# Design review: a minibinder against a Saprospirales sigma-70 factor

The target was the DNA-directed RNA polymerase sigma-70 factor from Saprospirales, possibly a single domain of it.

Target sequence: MGSSLDKIISGCIANKRRYQEELYKMYFSKMIAMCLRYTSDQDTAMMVVNDGFLKVFKNIQNFENRGSFEGWVRRIIFTSLSDYFRKENKYLKFMIFEEPEKKSDETILERLFYDDLILLINRLSGNTHKVFSLYAIEGFNHREIAEKLCISEGTSKWHLSEARRKLKEIIKESKATLNHAG

Starting binder sequence: MTEKEYRSFKKRIKASKSIEELEAVFEEVRQAYANGSDPDDQLIALKYWGNLIGAYELRKAELEKEAAQ

In silico complex, binder last:
């Protein structure tokens, strides 16, 4: 006998509106809160959440029951957030620097694509890499990260701060390198 | 649901001043989807549905926050 969640998923696959409503209501608060960490503009956050749920509904038959369904939804919504900012690399610059850019003297930062920034993020190691990836890429909050990694929330926050410090250094170092490749 | 109906419902959801009013408006949305054909493109119908649910949830949260004050 399937779970209540399994019934909702099956209803969404069958394009049944009431199950789509139930699924949306189940995750809305968590997903909008996730998006609002990256944009103060509520209209932007709503647009990202709505585009993300559209993708959830279009792809729900592809959920393979690996890992949590909430995690799968969260990844899709976070991908929509990343896609929204991808053209300007604004999202990752904000996650690294926290205060984009009165003035970026950094021409290389303006030219970095999202994939290039991901490669730089992969130069982080240990829990600093894991915390930054879970927080900035996958959209988990510090409480969730602490639980997943068996660390304190304070330690999670420290790793995020350390990741930012290291990524700023790596980006500064890479300015010379990427300009040559460019 | 037509684009005109969609815009009208979205505006009414955003303008709702109580939970009771919001629920009444959204019940009209549910009835429109239960009895009508989707527009020509199933993707557009799904997009409108999701967007209206989102507008409802946001407005509900705003009204609940105001009531808790």
């Amino acid at each position: 006998m399937g779970s209540s969640l399994d019934k909702i998923i099956s209803g969404c696959i069958a394009n049944k509106r009431r199950y789509q409503e139930e699924l949306y209501k189940m995750y809305f608060s968590k997903m909008i809160a996730m998006c609002l960490r990256y944009t103060s503009d509520q209209d932007t956050a709503m647009m990202v959440v709505n585009d993300g749920f559209l993708k959830v509904f279009k792809n729900i038959q592809n959920f393979e029951n690996r890992g949590s369904f909430e995690g799968w939804v969260r990844r899709i919504i976070f991908t929509s957030l990343s896609d929204y900012f991808r053209k300007e690399n604004k999202y990752l610059k904000f996650m690294i620097f926290e205060e984009p850019e009165k003035k970026s003297d950094e021409t290389i930062l303006e030219r970095l694509f999202y994939d290039d920034l991901i490669l730089l993020i992969n130069r982080l190691s240990g829990n600093t890499h894991k915390v930054f990836s879970l927080y900035a890429i996958e959209g988990f909050n510090h409480r969730e990260i602490a639980e997943k990694l068996c660390i304190s929330e304070g330690t999670s926050k420290w790793h995020l701060s350390e990741a930012r410090r290291k990524l700023k250094e790596i980006i500064k170092e890479s300015k010379a390198t990427l300009n040559h490749a460019g | 649901m037509t684009e005109k109906e969609y815009r009208s419902f979205k505006k009414r959801i955003k303008a709702s001043k109580s939970i009771e009013e919001l629920e009444a408006v959204f019940e009209e949305v549910r009835q429109a989807y239960a009895n009508g054909s989707d527009p020509d493109d199933q993707l557009i119908a799904l997009k409108y549905w999701g967007n209206l649910i989102g507008a409802y949830e946001l407005r509900k949260a705003e009204l609940e926050k105001e009531a808790a004050q």

Every structure and binding effect described here was predicted by computation, not measured.

## Ala45 to Arg, Glu62 to Thr

What alanine 45 to arginine and glutamate 62 to threonine did was sharply reduce predicted binding. Binder Ala45 and Glu62 had only grazed target Arg17 and Gln42, respectively. The mutant could not be placed reliably, so repulsion between the two arginines remained a guess. The starting sequence stayed the working design.

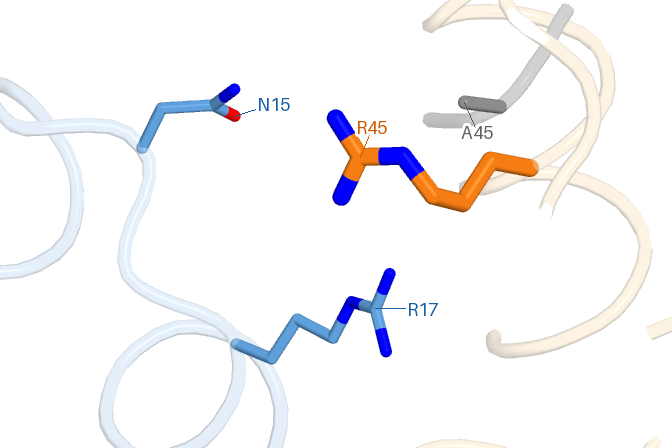
Alanine 45 to arginine near target Asn15 and Arg17, with the old side chain gray, the new one orange and target residues blue. The close-ups each come from a single predicted structure, whose polar contacts are dashed; only those that persist from model to model count as bonds in the text.

## Leu46 to Arg, Glu57 to Gln

Our model estimated that leucine 46 to arginine with glutamate 57 to glutamine diminished binding. Binder Leu46 had rested against target Leu54 and Phe57; arginine hydrogen-bonded to target Gln20 but left the phenylalanine. Binder Gln57 hardly reached target Lys25 and Phe28, where glutamate had packed. Lost packing at either site may have outweighed the polar gain.

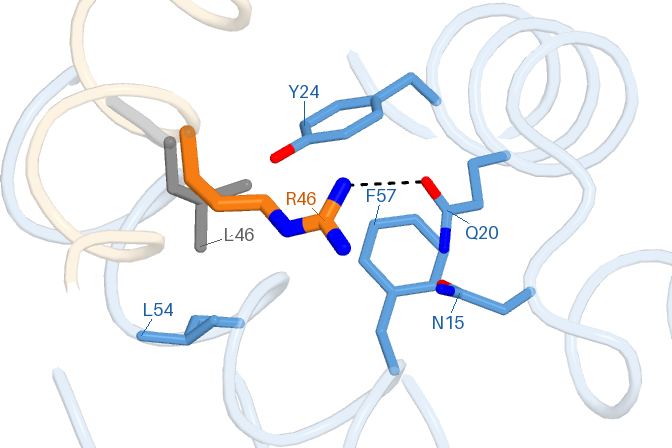
Leucine 46 to arginine near target Gln20, Leu54 and Phe57, with the old binder laid onto the new pose.

## Leu43 to Glu, Trp49 to Phe

The mutant with leucine 43 to glutamate and tryptophan 49 to phenylalanine seemed, in prediction, to bind less strongly than the working design. Binder Glu43 turned a packing contact with target Lys58 into a salt bridge. Binder Phe49 lay against target Glu21, giving up tryptophan's packing and hydrogen bonds with target Arg17 and Gln20. The two effects could not be separated.

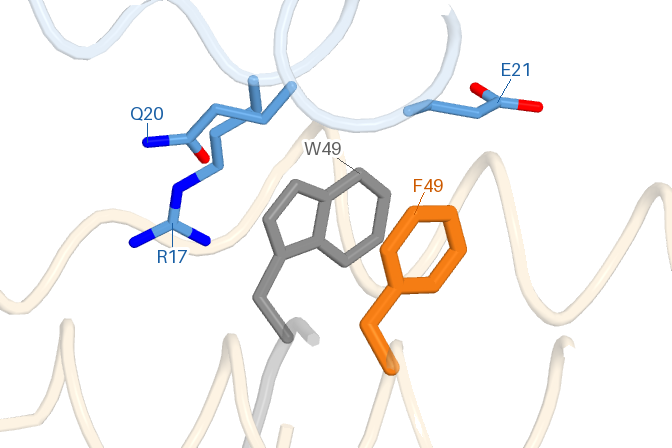
Tryptophan 49 to phenylalanine beside target Arg17, Gln20 and Glu21.

## Arg30 to Asn, Ala45 to Asp, Leu58 to Trp

With arginine 30 to asparagine, alanine 45 to aspartate and leucine 58 to tryptophan, predicted affinity fell steeply. No dependable complex emerged. Asparagine could not preserve binder Arg30's salt bridge to target Glu21, and tryptophan may have been too bulky where binder Leu58 had met target Gln42 and Met46.

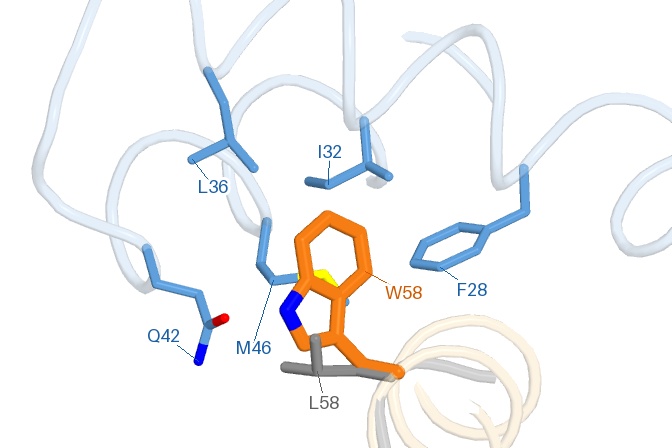
Leucine 58 to tryptophan near target Phe28, Gln42 and Met46, with the mutant laid onto the earlier pose.

## Ala45 to Lys, Ile53 to Leu

What alanine 45 to lysine and isoleucine 53 to leucine did was greatly weaken modelled binding. Binder Leu53 kept the contacts with target Glu21 and Tyr24 and added Lys25. Binder Lys45, however, put a positive charge near target Arg17, while binder Trp49 lost its hold on that arginine and its hydrogen bond to target Gln20. Repulsion and a disturbed tryptophan were plausible causes.

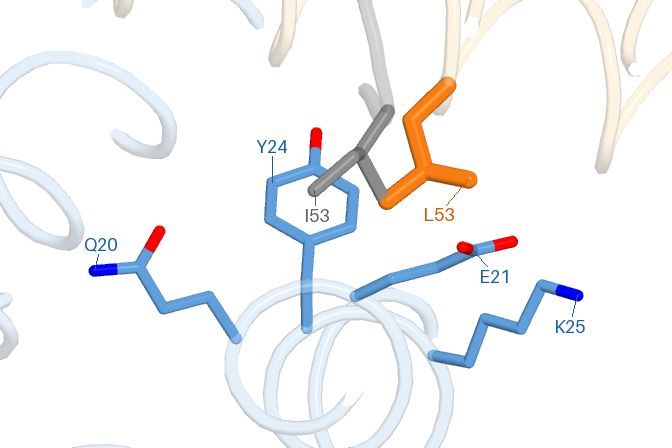
Isoleucine 53 to leucine among target Glu21, Tyr24 and Lys25.

## Tyr33 to Trp, Glu57 to Ile

Our model estimated that tyrosine 33 to tryptophan with glutamate 57 to isoleucine lowered binding. Binder Trp33 still lay against target Arg17 and added a backbone hydrogen bond to it, and binder Ile57 still met target Lys25 and Phe28. The cost may have come from removing a negative charge near that lysine, or from binder Trp49 losing its hydrogen bonds to target Arg17 and Gln20.

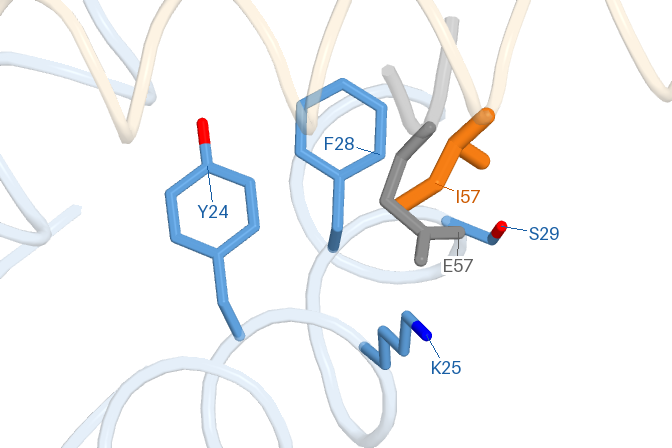
Glutamate 57 to isoleucine beside target Lys25 and Phe28.

## Gly54 to Arg, Glu57 to Arg

The mutant with glycine 54 to arginine and glutamate 57 to arginine was predicted to bind far less strongly than the working design. Its placement was uncertain. Binder Gly54 had lightly touched target Tyr24, Phe28, Met46 and Asn50, probably leaving too little room for arginine, and binder Arg57 may have repelled target Lys25.

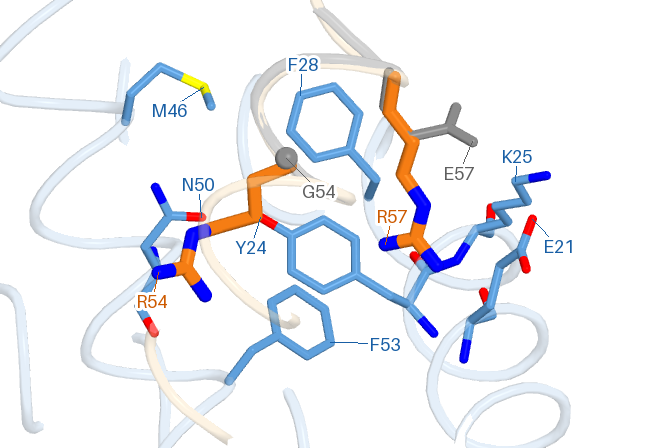
Glycine 54 and glutamate 57 to arginine near target Tyr24, Lys25, Phe28 and Met46, with the mutant laid onto the earlier pose.

## Tyr33 to Ala, Leu43 to Glu, Gly54 to Ser

With tyrosine 33 to alanine, leucine 43 to glutamate and glycine 54 to serine, predicted affinity rose, and this mutant became the working design. Binder Ser54 nestled against target Tyr24, Phe28 and Met46 and hydrogen-bonded to Asn50, suggesting that a small polar side chain filled space glycine had left empty. Binder Glu43 formed a salt bridge with target Lys58, and binder Ala33 still touched target Arg17. The backbone of binder Gly50 also gained a hydrogen bond to target Tyr24. No single mutation could take the credit.

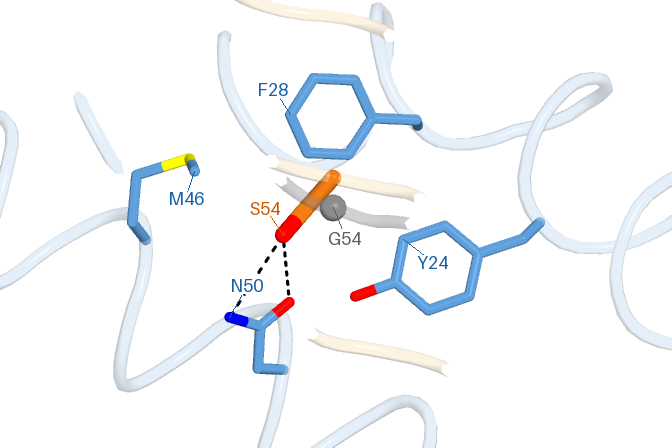
Glycine 54 to serine among target Tyr24, Phe28, Met46 and Asn50.

## Trp49 to Gln, Glu57 to Trp

What tryptophan 49 to glutamine and glutamate 57 to tryptophan did was cut predicted binding severely, leaving no trustworthy structure. Glutamine presumably could not replace the ring that had covered target Arg17, Gln20 and Glu21, and the binder again lost its negative charge beside target Lys25.

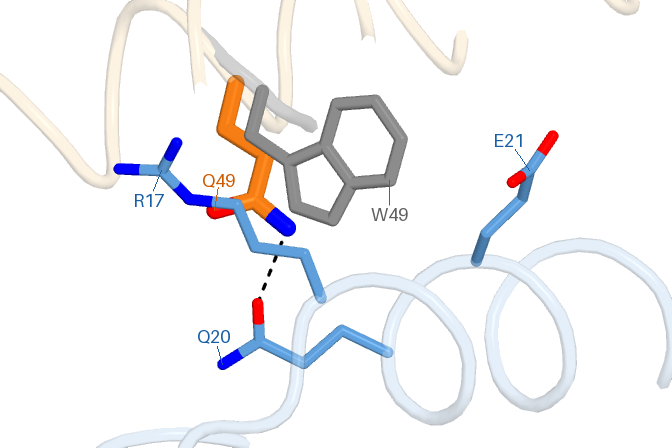
Tryptophan 49 to glutamine near target Arg17, Gln20 and Glu21.

## Ala45 to Phe, Ile53 to Leu, Leu58 to Ile

Our model estimated that alanine 45 to phenylalanine, isoleucine 53 to leucine and leucine 58 to isoleucine greatly diminished binding. Binder Phe45 leaned on target Arg17, whose backbone lost its hydrogen bond from binder Trp49. Binder Leu53 retained isoleucine's partners, while binder Ile58 kept target Met46 but lost Gln42. These modest changes did not fully explain so large a drop.

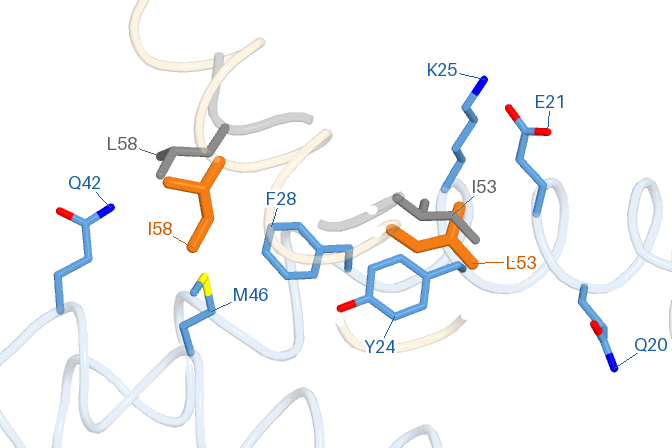
Isoleucine 53 to leucine and leucine 58 to isoleucine near target Glu21, Tyr24, Gln42 and Met46.

## Ala45 to Glu, Ile53 to Asp

The mutant with alanine 45 to glutamate and isoleucine 53 to aspartate seemed, as modelled, to bind far more weakly than the working design. It had no reliable binding position. Binder Ile53 had packed against target Glu21 and Tyr24, so aspartate probably sacrificed hydrophobic contact while bringing two negative charges together.

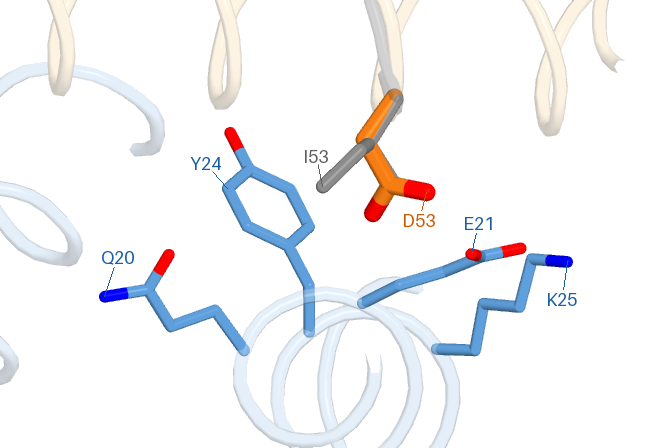
Isoleucine 53 to aspartate near target Glu21 and Tyr24, with the mutant laid onto the earlier pose.

## Gln42 to Lys, Leu46 to Ile, Glu57 to Asp

With glutamine 42 to lysine, leucine 46 to isoleucine and glutamate 57 to aspartate, computed affinity fell sharply, and the complex was too uncertain to read. Binder Lys42 may have repelled target Arg17. The conservative mutations could also have mattered, by altering the fit against target Leu54 and Phe57 or shortening the reach toward target Lys25.

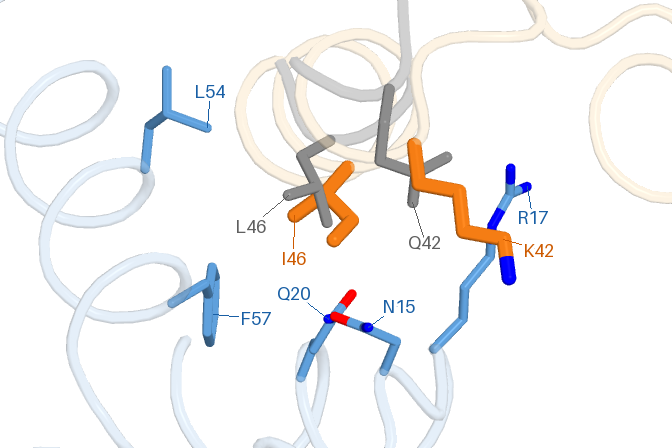
Leucine 46 to isoleucine and glutamine 42 to lysine near target Asn15, Arg17, Leu54 and Phe57.

## Gln42 to His, Gly50 to Trp

What glutamine 42 to histidine and glycine 50 to tryptophan did was reduce expected binding drastically. No convincing arrangement was found. Binder Gln42 had only brushed target Asn15 and Arg17, but binder Gly50 had come close enough to hydrogen-bond to target Tyr24 through its backbone. A tryptophan there probably held the helices apart.

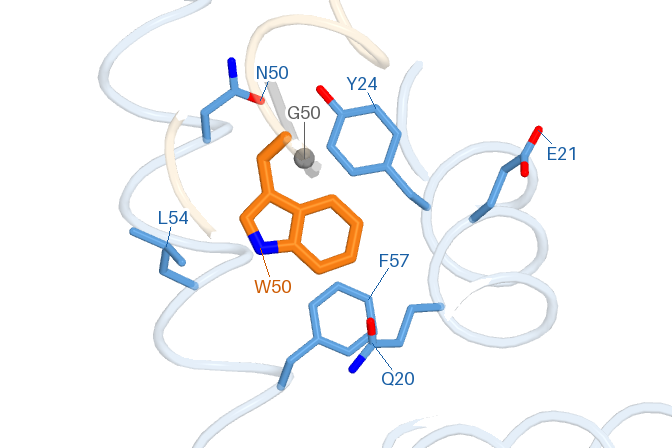
Glycine 50 to tryptophan near target Gln20, Tyr24, Asn50 and Leu54.

## Val25 to Ile, Ala33 to Tyr, Asn51 to Leu

Our model estimated that valine 25 to isoleucine, alanine 33 to tyrosine and asparagine 51 to leucine left binding about the same, so none was carried forward. Binder position 25 made no lasting contact either way. Binder Tyr33 added a hydrogen bond to target Arg17, and binder Leu51 stayed against target Asn50, now with a backbone hydrogen bond. Binder Trp49 lost its hydrogen bonds to target Arg17 and Gln20, perhaps offsetting any gain.

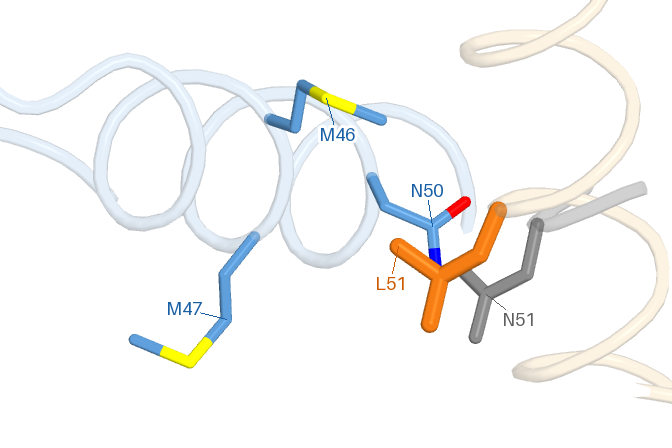
Asparagine 51 to leucine beside target Met46, Met47 and Asn50.

## Trp49 to Phe, Asn51 to Leu

The mutant with tryptophan 49 to phenylalanine and asparagine 51 to leucine was predicted to bind more strongly than the working design, and replaced it. Binder Phe49 packed against target Arg17 and Glu21, and binder Leu46 now reached target Arg17 and Gln20, possibly using room freed by the smaller ring. Binder Leu51 and Lys47 made backbone hydrogen bonds with target Asn50, which lost its bond to binder Ser54.

Each mutation had appeared earlier in a mutant that brought no predicted gain, and in its earlier setting Phe49 had not packed against target Arg17. The benefit therefore seemed to depend on the surrounding residues.

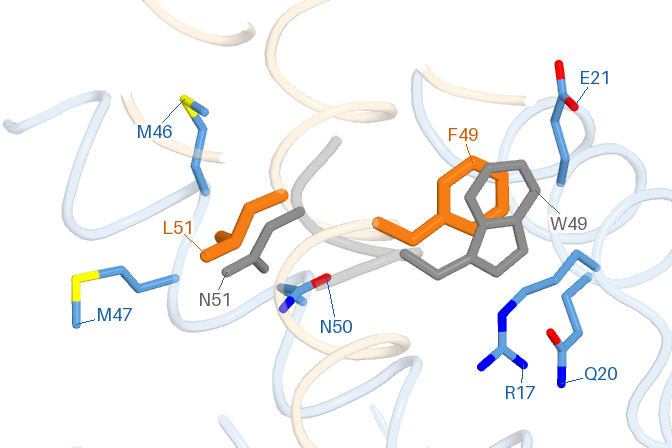
Tryptophan 49 to phenylalanine and asparagine 51 to leucine near target Arg17, Glu21, Met47 and Asn50.

## Phe49 to Ala, Ser54 to Leu, Ala55 to Tyr

With phenylalanine 49 to alanine, serine 54 to leucine and alanine 55 to tyrosine, predicted affinity dropped steeply, and the binder sat differently. Its Ala49 made no stable contact. Binder position 54 moved from target Tyr24, Phe28 and Met46 to target Leu54 and Phe57, while binder Tyr55 met target Arg17 and Glu21. Losing the ring at 49 and enlarging two small residues probably spoiled the original fit.

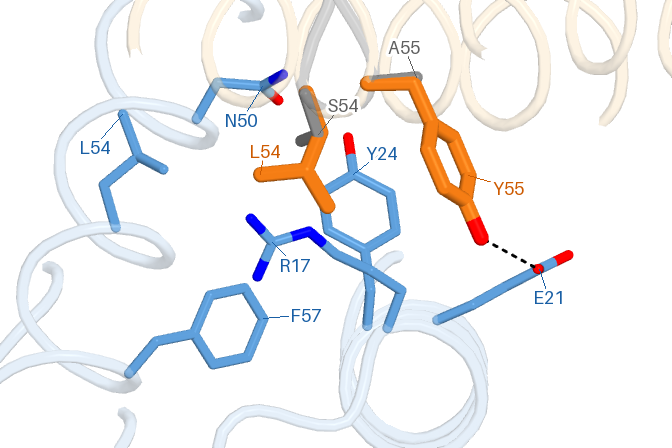
Serine 54 to leucine and alanine 55 to tyrosine near target Arg17, Glu21, Leu54 and Phe57, with the old binder laid onto the new pose.

## Phe49 to Trp, Ile53 to Val, Ala55 to Leu

What phenylalanine 49 to tryptophan, isoleucine 53 to valine and alanine 55 to leucine did, basically, was leave predicted binding as it was, and the working design stood. Binder Trp49 added contact with target Gln20, and binder Leu55 settled against target Met46. Binder Val53 kept target Tyr24 but lost Glu21 and Lys25, and binder Leu46 withdrew from target Arg17 and Gln20. Gains and losses apparently balanced.

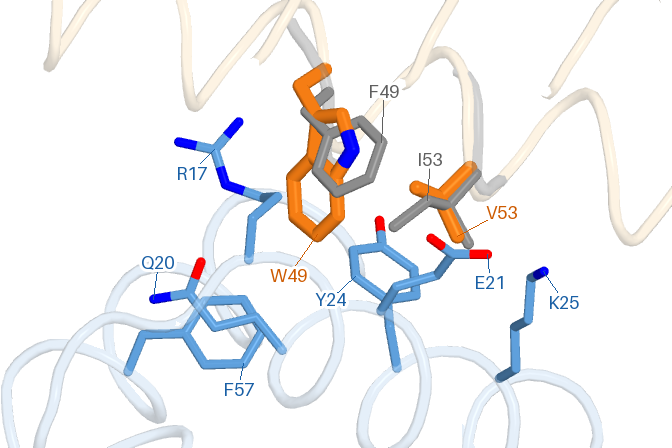
Phenylalanine 49 to tryptophan and isoleucine 53 to valine near target Arg17, Gln20, Glu21 and Tyr24.

## The final design and what the predictions favored

The best design combined tyrosine 33 to alanine, leucine 43 to glutamate, tryptophan 49 to phenylalanine, asparagine 51 to leucine and glycine 54 to serine. It was predicted to bind far better than the starting design, with a confidently modelled interface.

Final sequence: MTEKEYRSFKKRIKASKSIEELEAVFEEVRQAAANGSDPDDQEIALKYFGLLISAYELRKAELEKEAAQ

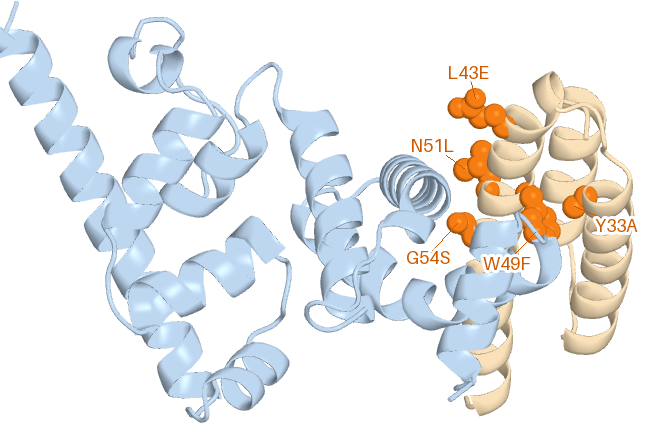
The final complex, with the target pale blue, the binder pale orange and side chains that differ from the start as orange spheres.

The predictions favored an interface carried by the binder's third helix, although mutations always came in groups, so each preference was an inference. Its hydrophobic face used Leu46 against target Leu54 and Phe57, an aromatic ring at 49 against target Arg17 and Glu21, Ile53 against target Tyr24, and Leu58 against target Phe28, Gln42 and Met46. Valine at 53 was tolerated in one combination. Small residues suited the closest approach, where binder Gly50 and Ser54 hydrogen-bonded to target Tyr24, while binder Leu51 lay against target Asn50.

Around that face, the favored charges complemented the target's: binder Arg30 with target Glu21, binder Glu43 with target Lys58, and binder Glu57 near target Lys25.

On the binder, the predictions argued against bulky residues at 50 or 54, a nonaromatic residue at 49, aspartate or leucine at 53, and added positive charge near target Arg17. Every mutant that replaced binder Ala45, Leu46, Glu57 or Leu58 lost predicted binding, so the predictions favored keeping those residues.